Target, a PLAT domain-containing protein from a Rikenellaceae bacterium: MAETALYTISLTTDFEEWSRYNVFMMGSCRDVDGTSSDFVHLISKGSTDGNSFAPSTAAHRHLQLATPECAAFDLYIYVVANTLPSSRIIGQCPPFEVQLRICANGNEVYAKPHTVNQWGGATIYIEFPRK

Starting design, an 84-residue minibinder: GKVRIIREKIIFFKDKDGKEKKLKMEVTQEVDEKDLTDDAIKDLKELFEEENKKLKEIEEKQKKRKNPVKLKAGNRLIIDRNVN

The predicted pose of the binder on its target:
């Protein structure tokens, strides 16, 4: 017997060069019978110029996506490098962390760091409810 | 010399009304060839291959569901060494 919830998803990071990254966040929601009920998404863009290091906006550093009430959802997060790390040898750029937090009806049900490759970005896929 | 690196991600999905949507992000950057070692290029290609494997695995998982999520995503890396 599945219960429904309003899910909120937040992604945050302290990485200094975060303005180099664009983020797609997408959620596919399902009803209690397993049928698709909604598809929500957020696109957040960092700097659009090549080697610009413009500071990230507060909104870009704290990405938030909310679902309507749903029984289940699949979460897709794509972090896409907008510019390459400057002044560094590419193979020596360490990964950095983003913090993913998910609440169901205001109660935390997920909190985990995810690593991002500075060159290649990241793909995050999570199904809710969890096993 | 200069090397052009193109990163492209395209996502196709259907919204709740059945309307098809396409999201595309394409990023192009030129870098000096000396800044792209062969090992770095190899690592970058492997990373994109692993990302595409993840996307394929997600797609295959959806096909097994009673009501699959109608989403397709593709990830493409182009390294062009013929930049003027």
């Amino acid at each position: 017997m599945a219960e429904t919830a309003l899910y909120t998803i937040s992604l945050t990071t302290d990485f200094e060069e975060w303005s180099r990254y664009n983020v797609f966040m997408m959620g596919s929601c399902r009803d209690v019978d397993g049928t698709s009920s909604d598809f929500v998404h957020l696109i957040s863009k960092g700097s659009t110029d090549g080697n610009s290091f413009a500071p990230s906006t507060a909104a870009h550093r704290h990405l938030q996506l909310a679902t309507p009430e749903c029984a289940a959802f699949d979460l897709y997060i794509y972090v896409v490098a907008n510019t390459l790390p400057s002044s560094r040898i590419i193979g020596q750029c360490p990964p950095f962390e983003v913090q993913l937090r998910i609440c169901a009806n205001g109660n935390e049900v997920y909190a985990k760091p995810h690593t991002v490759n500075q060159w290649g970005g990241a793909t995050i896929y999570i199904e809710f409810p969890r096993k | 010399g200069k090397v052009r690196i193109i990163r492209e991600k395209i996502i196709f999905f259907k919204d709740k009304d059945g309307k098809e949507k396409k999201l595309k992000m394409e990023v192009t950057q030129e870098v000096d060839e000396k800044d792209l070692t062969d090992d770095a290029i190899k690592d970058l290609k492997e990373l994109f291959e692993e990302e595409n494997k993840k996307l394929k695995e997600i797609e295959e998982k959806q096909k097994k569901r009673k009501n699959p999520v109608k989403l397709k995503a593709g990830n493409r890396l182009i390294i062009d060494r013929n930049v003027n």

The site was a face of target strands bearing the aromatic residues F24, F39, Y76, Y78 and Y125. Loops with L84, I90 and W119 bordered it, as did the charged residues R30, D74 and E127. The binder met this surface with strands, a helix and loops. All structures and binding effects described here were predicted, and none was measured.

The first design was L23A/A40S. Binder strand residue L23 had packed against target I43, while A40, in the helix, had grazed target I90. The calculation showed no preference, so the starting sequence remained the working design. A23 lay against target F24 and S40 against I90, suggesting that the leucine was dispensable.

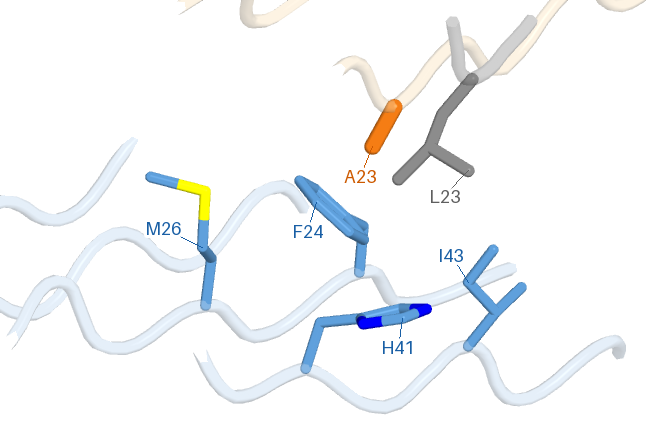
L23A near target F24, M26, H41 and I43, with the old side chain gray, the new one orange and target residues blue. Here and below, any dashes link polar atoms that lie close in one sampled model; the description keeps to bonds found in a majority of the models.

In V27Y/I58M/N67T, the swaps replaced a strand valine resting on target N82, a helix isoleucine on target Y76 and Y125, and a loop asparagine hydrogen-bonded to the backbone of target G34. The calculation disfavored the combination. It could not place the binder with confidence, and no single swap could be blamed.

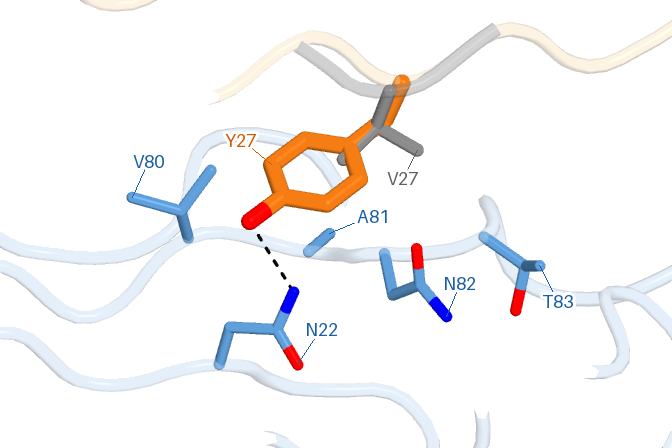
V27Y beside target N22, V80, A81, N82 and T83.

A40S was then tried alone, at the alanine that skimmed target I90. The predicted result was essentially unchanged. Serine made equally little contact, so its hydroxyl apparently had little to offer there.

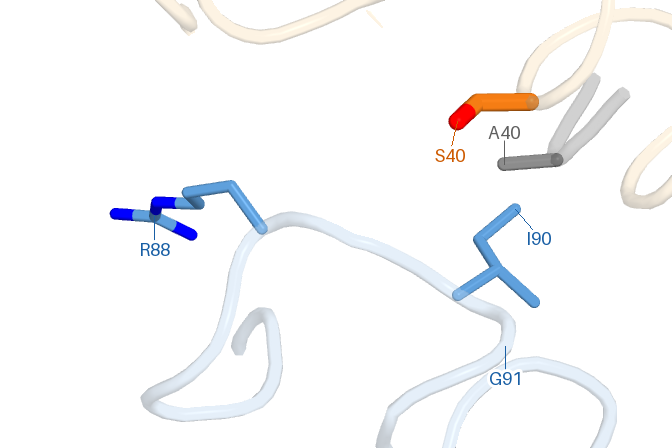
A40S with target R88, I90 and G91.

L36F/A40S/L71M combined that swap with changes to two loop leucines, L36 on target W119 and L71 on target Y76. This design was favored by the calculation and became the working design. F36 covered target I90 as well as W119, and M71 spread over target M26, Y76 and Y78, while S40 stayed peripheral. Binder R7 also gained a hydrogen bond to the W119 backbone. A broad ring and a flexible methionine plausibly covered more nonpolar surface, though this design could not divide the credit.

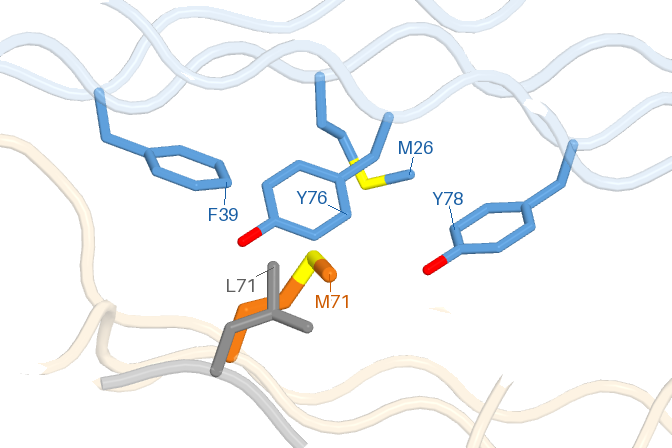
L71M among target M26, F39, Y76 and Y78.

I58V shortened the helix residue lying on target Y76 and Y125 by one carbon. The calculation strongly disfavored it. Valine still touched both tyrosines, but the salt bridge from binder K61 to target E127 disappeared, as did the R7 hydrogen bond. A looser fit may have shifted the binder, although the local contacts did not explain so large a penalty.

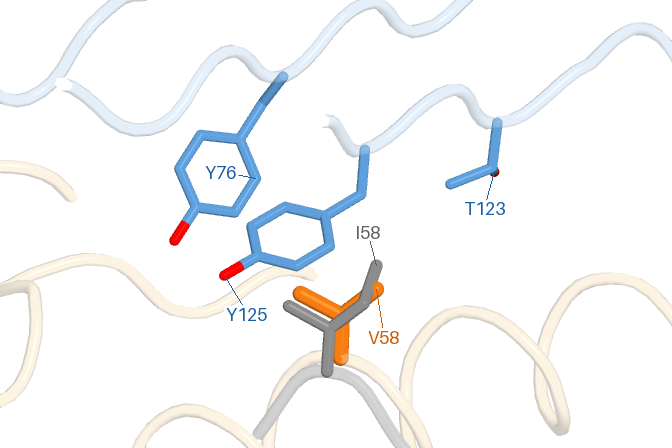
I58V next to target Y76, T123 and Y125.

One helical turn along, Q62Y replaced a glutamine that hydrogen-bonded to target D74, Y76 and Y125. It was heavily disfavored, and no reliable bound arrangement emerged. A glutamine amide can both donate and accept hydrogen bonds within a small space, and a rigid, bulky tyrosine probably could not take its place.

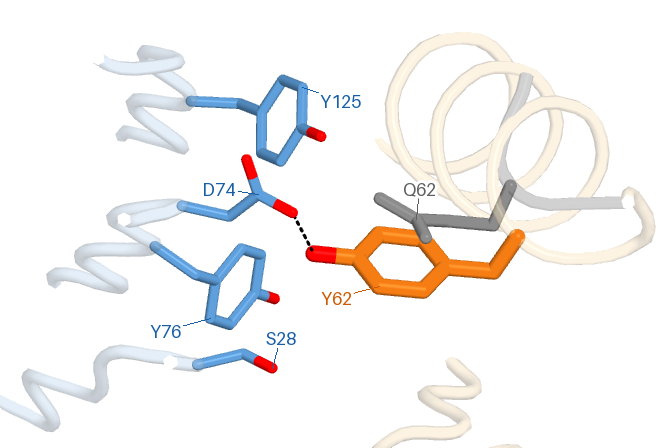
Q62Y with target S28, D74, Y76 and Y125.

Q29Y changed a strand glutamine that, in the working design, rested on target L84. The calculation favored the swap, and it was carried forward. Y29 packed against target T83 and L84 and hydrogen-bonded to the backbone of target A81. Its flat ring likely covered this loop better than the slim, polar glutamine had.

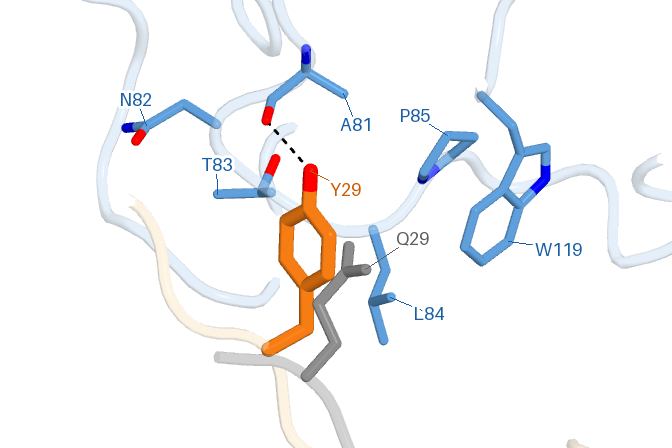
Q29Y beside target A81, N82, T83, L84, P85 and W119.

K70D reversed the charge of a binder loop residue with no lasting hold on the target. It was neither favored nor disfavored. The aspartate also found no steady partner, which probably explains why the charge mattered so little.

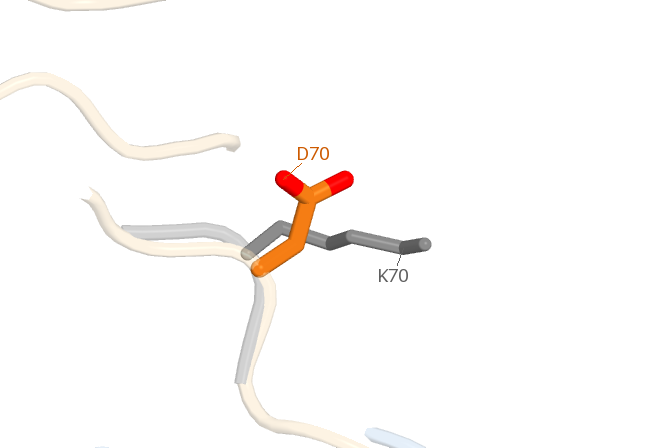
K70D, with no target residue near enough to be drawn.

Y29L exchanged the tyrosine on target A81, T83 and L84 for an aliphatic side chain. The calculation disfavored this design. Leucine kept the packing on T83 and L84 but made no bond to A81. Hydrophobicity alone seemed insufficient, leaving either the ring or its hydroxyl as the missing feature.

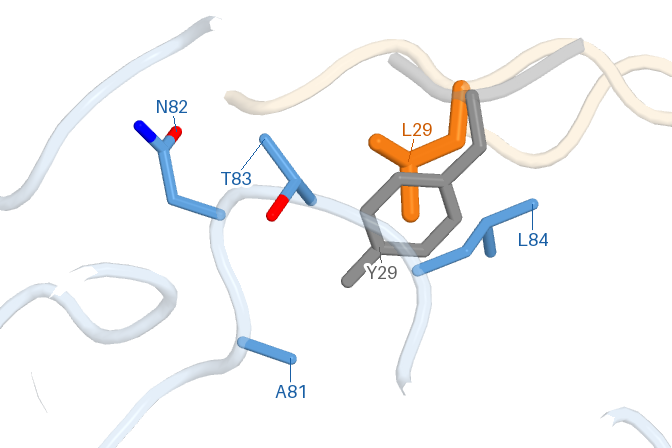
Y29L against target A81, N82, T83 and L84.

L47K put a charge where a helix leucine had packed on target N117 and G120. It was disfavored by the calculation. Lysine retained N117 but left G120, and binder F36 lost contact with target I90. With no salt bridge to compensate, a charged group was probably a poor replacement for nonpolar packing.

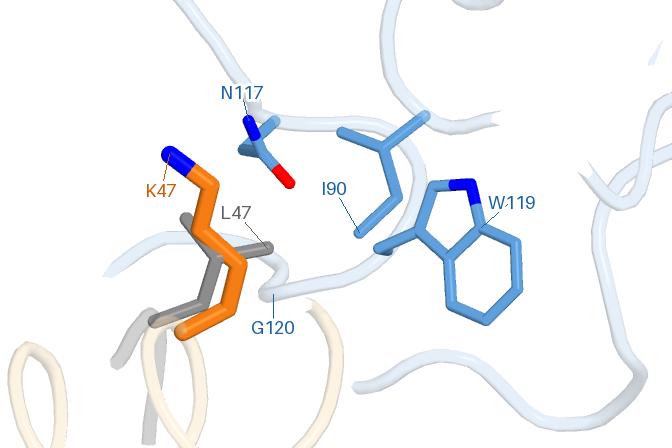
L47K near target I90, N117, W119 and G120.

E51S shortened a helix glutamate that hydrogen-bonded to target T123. The calculation disfavored the change. Serine only brushed T123, so although it could form hydrogen bonds, it apparently lacked the reach to make this one.

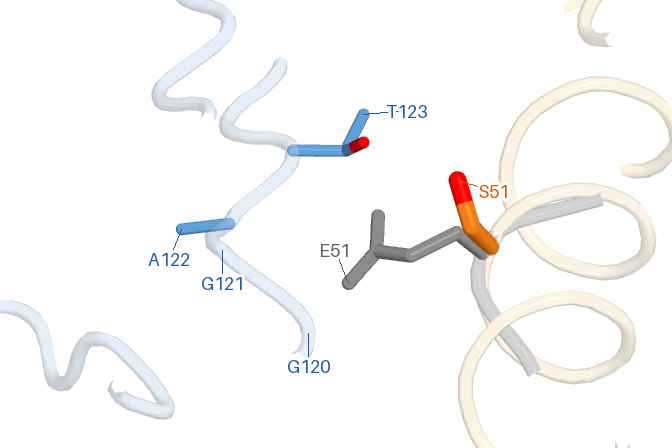
E51S with target G120, G121, A122 and T123.

K14S altered a strand lysine in marginal contact with target F39. The calculation was indifferent. Serine was just as marginal, suggesting that this position contributed little to the interface.

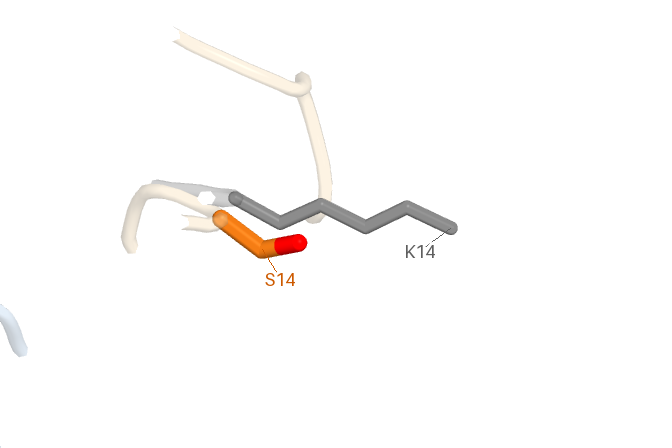
K14S, with no target residue within drawing range.

L23A/E30R/I58V came next. In the working design, binder L23 touched target F24 and I43, strand residue E30 grazed target L84, and I58 lay on target Y125. The set was disfavored. A23 only skimmed I43, R30 of the binder had no steady partner, and V58 touched target Y76 and Y125. The earlier result for I58V made it the likeliest cause, though the others may have contributed.

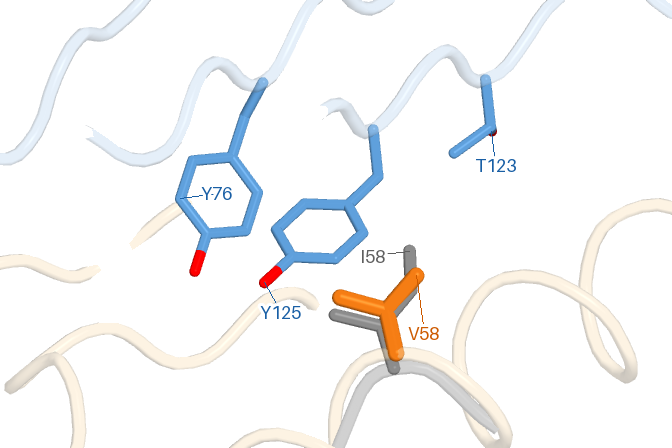
I58V with target Y76, T123 and Y125.

F36L restored the original leucine in place of the phenylalanine on target I90 and W119. The calculation disfavored it by a wide margin. Leucine lost W119 and made only glancing contact with target R88 and I90. This swap isolated position 36 and supported the idea that a large ring was needed to span I90 and W119.

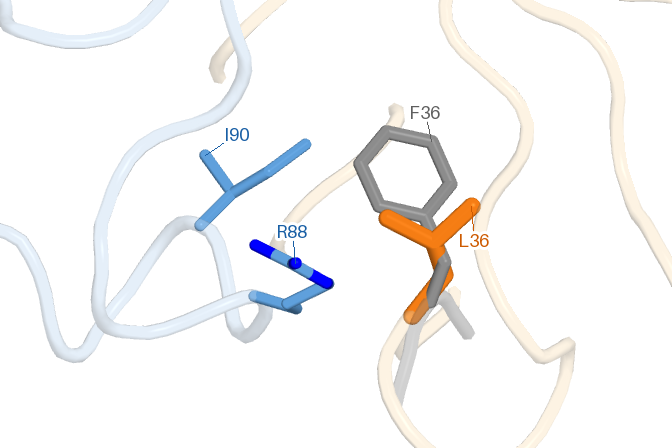
F36L near target R88 and I90, with the old binder laid onto the new pose.

K16L/V31S replaced a loop lysine against target D38 and a strand valine against target L84. The pair was strongly disfavored. L16 packed on target S37 and D38, S31 traded L84 for a hydrogen bond to target R88, and binder F36 slipped off target I90. Placing leucine beside an acid or removing nonpolar cover from L84 could each have been costly, and the two were not separated.

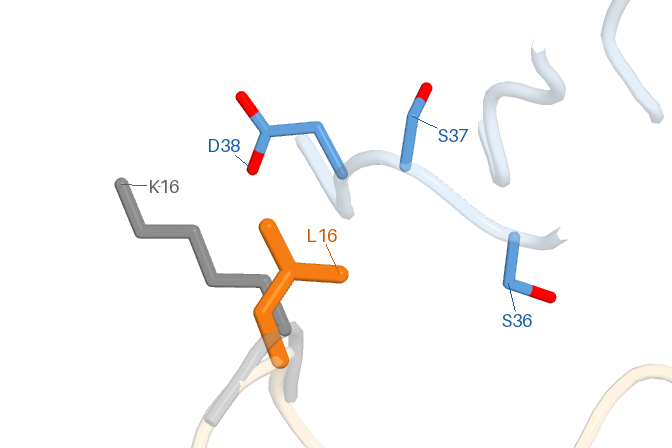
K16L beside target S36, S37 and D38.

V31I/V69S changed the valine on target L84 and a loop valine on target S28, D74 and Y76. The calculation favored this pair, which joined the working design. I31 still packed on L84, whereas S69 made only light contact with S28 and Y76. Isoleucine may have fitted L84 more closely, or serine may have eased crowding near the polar D74, but the contacts did not show which helped.

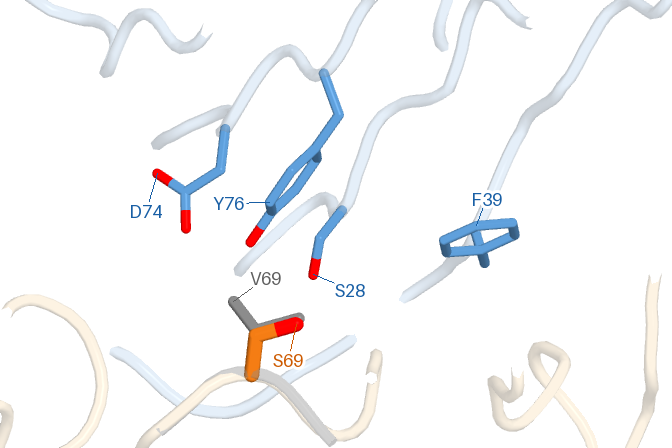
V69S with target S28, F39, D74 and Y76.

Q62F returned to the glutamine bonded to target D74, Y76 and Y125. The calculation disfavored the swap. Phenylalanine packed on Y125 but could supply none of the side-chain hydrogen bonds. Together with Q62Y, this suggested that the spot needed a compact polar group, despite its aromatic neighbors.

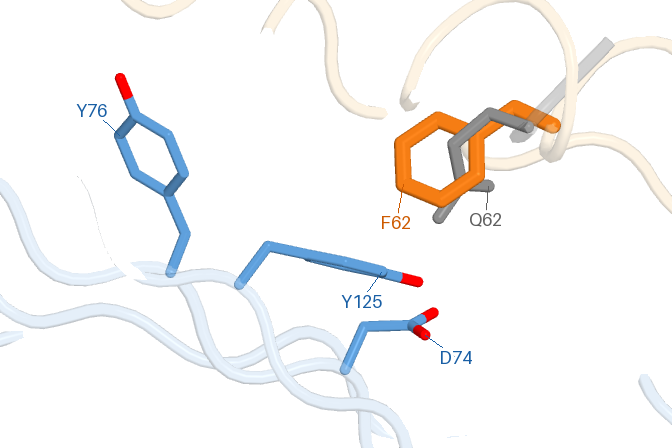
Q62F among target D74, Y76 and Y125.

Y29F/E30I removed the hydroxyl from the tyrosine on target A81, T83 and L84, and replaced the glutamate grazing L84. The calculation rated it about level with the working design, and it was not adopted. F29 lost the hydrogen bond but packed along target A81, N82, T83 and L84, while I30 made no lasting contact. Unless the swaps offset each other, the ring mattered more than the hydroxyl, consistent with the result for Y29L.

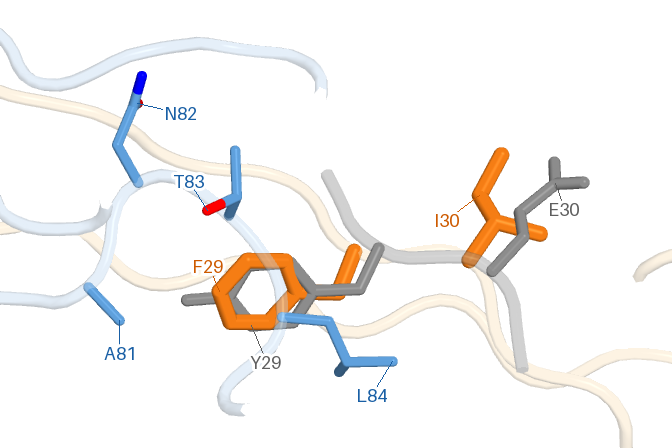
Y29F/E30I beside target A81, N82, T83 and L84.

I58S placed a small polar residue where isoleucine had packed on target Y76 and Y125. It was disfavored by the calculation. Serine touched only Y125, and binder Q62 lost its hydrogen bond to Y76. Both smaller residues tried here thus fared worse than isoleucine, probably because they filled the space less well, though the penalty did not simply track size.

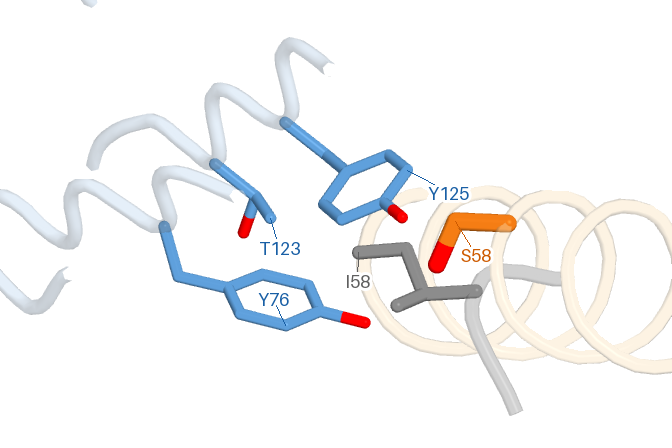
I58S near target Y76, T123 and Y125.

The best design overall carried Q29Y/V31I/L36F/A40S/V69S/L71M. It had a confidently predicted interface and was strongly favored over the starting design.

Its sequence was: GKVRIIREKIIFFKDKDGKEKKLKMEVTYEIDEKDFTDDSIKDLKELFEEENKKLKEIEEKQKKRKNPSKMKAGNRLIIDRNVN

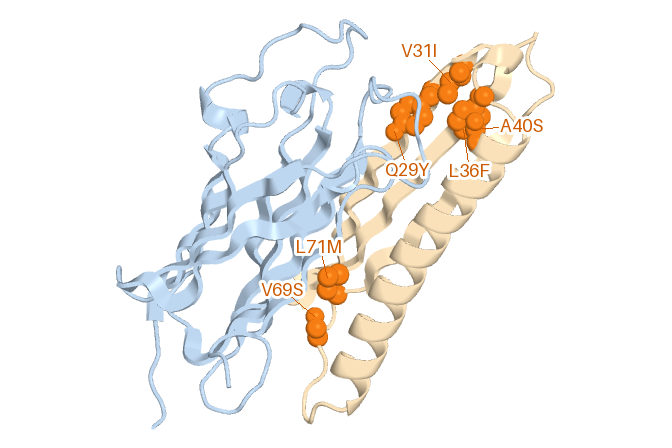
The final complex, with the target pale blue, the binder pale orange and side chains that differ from the start shown as orange spheres.

For this target, the predictions favored aromatic rings against the loops: phenylalanine at binder position 36, spanning target I90 and W119, and tyrosine or probably phenylalanine at 29, along target A81 to L84. On the binder helix, they favored isoleucine at 58 against target Y76 and Y125, glutamine at 62 to bond with those tyrosines and D74, and leucine at 47 over target N117 and G120. Glutamate was preferred to serine at 51, although its bond to target T123 was not evident in the final model. Binder I31, S69 and M71 were supported only as parts of combinations, while positions 14, 23, 40 and 70 tolerated the swaps tried. The changes to avoid, by these predictions, were leucine at 29 or 36, a smaller side chain at 58, a ring at 62, lysine at 47, and the pairing of leucine at 16 with serine at 31.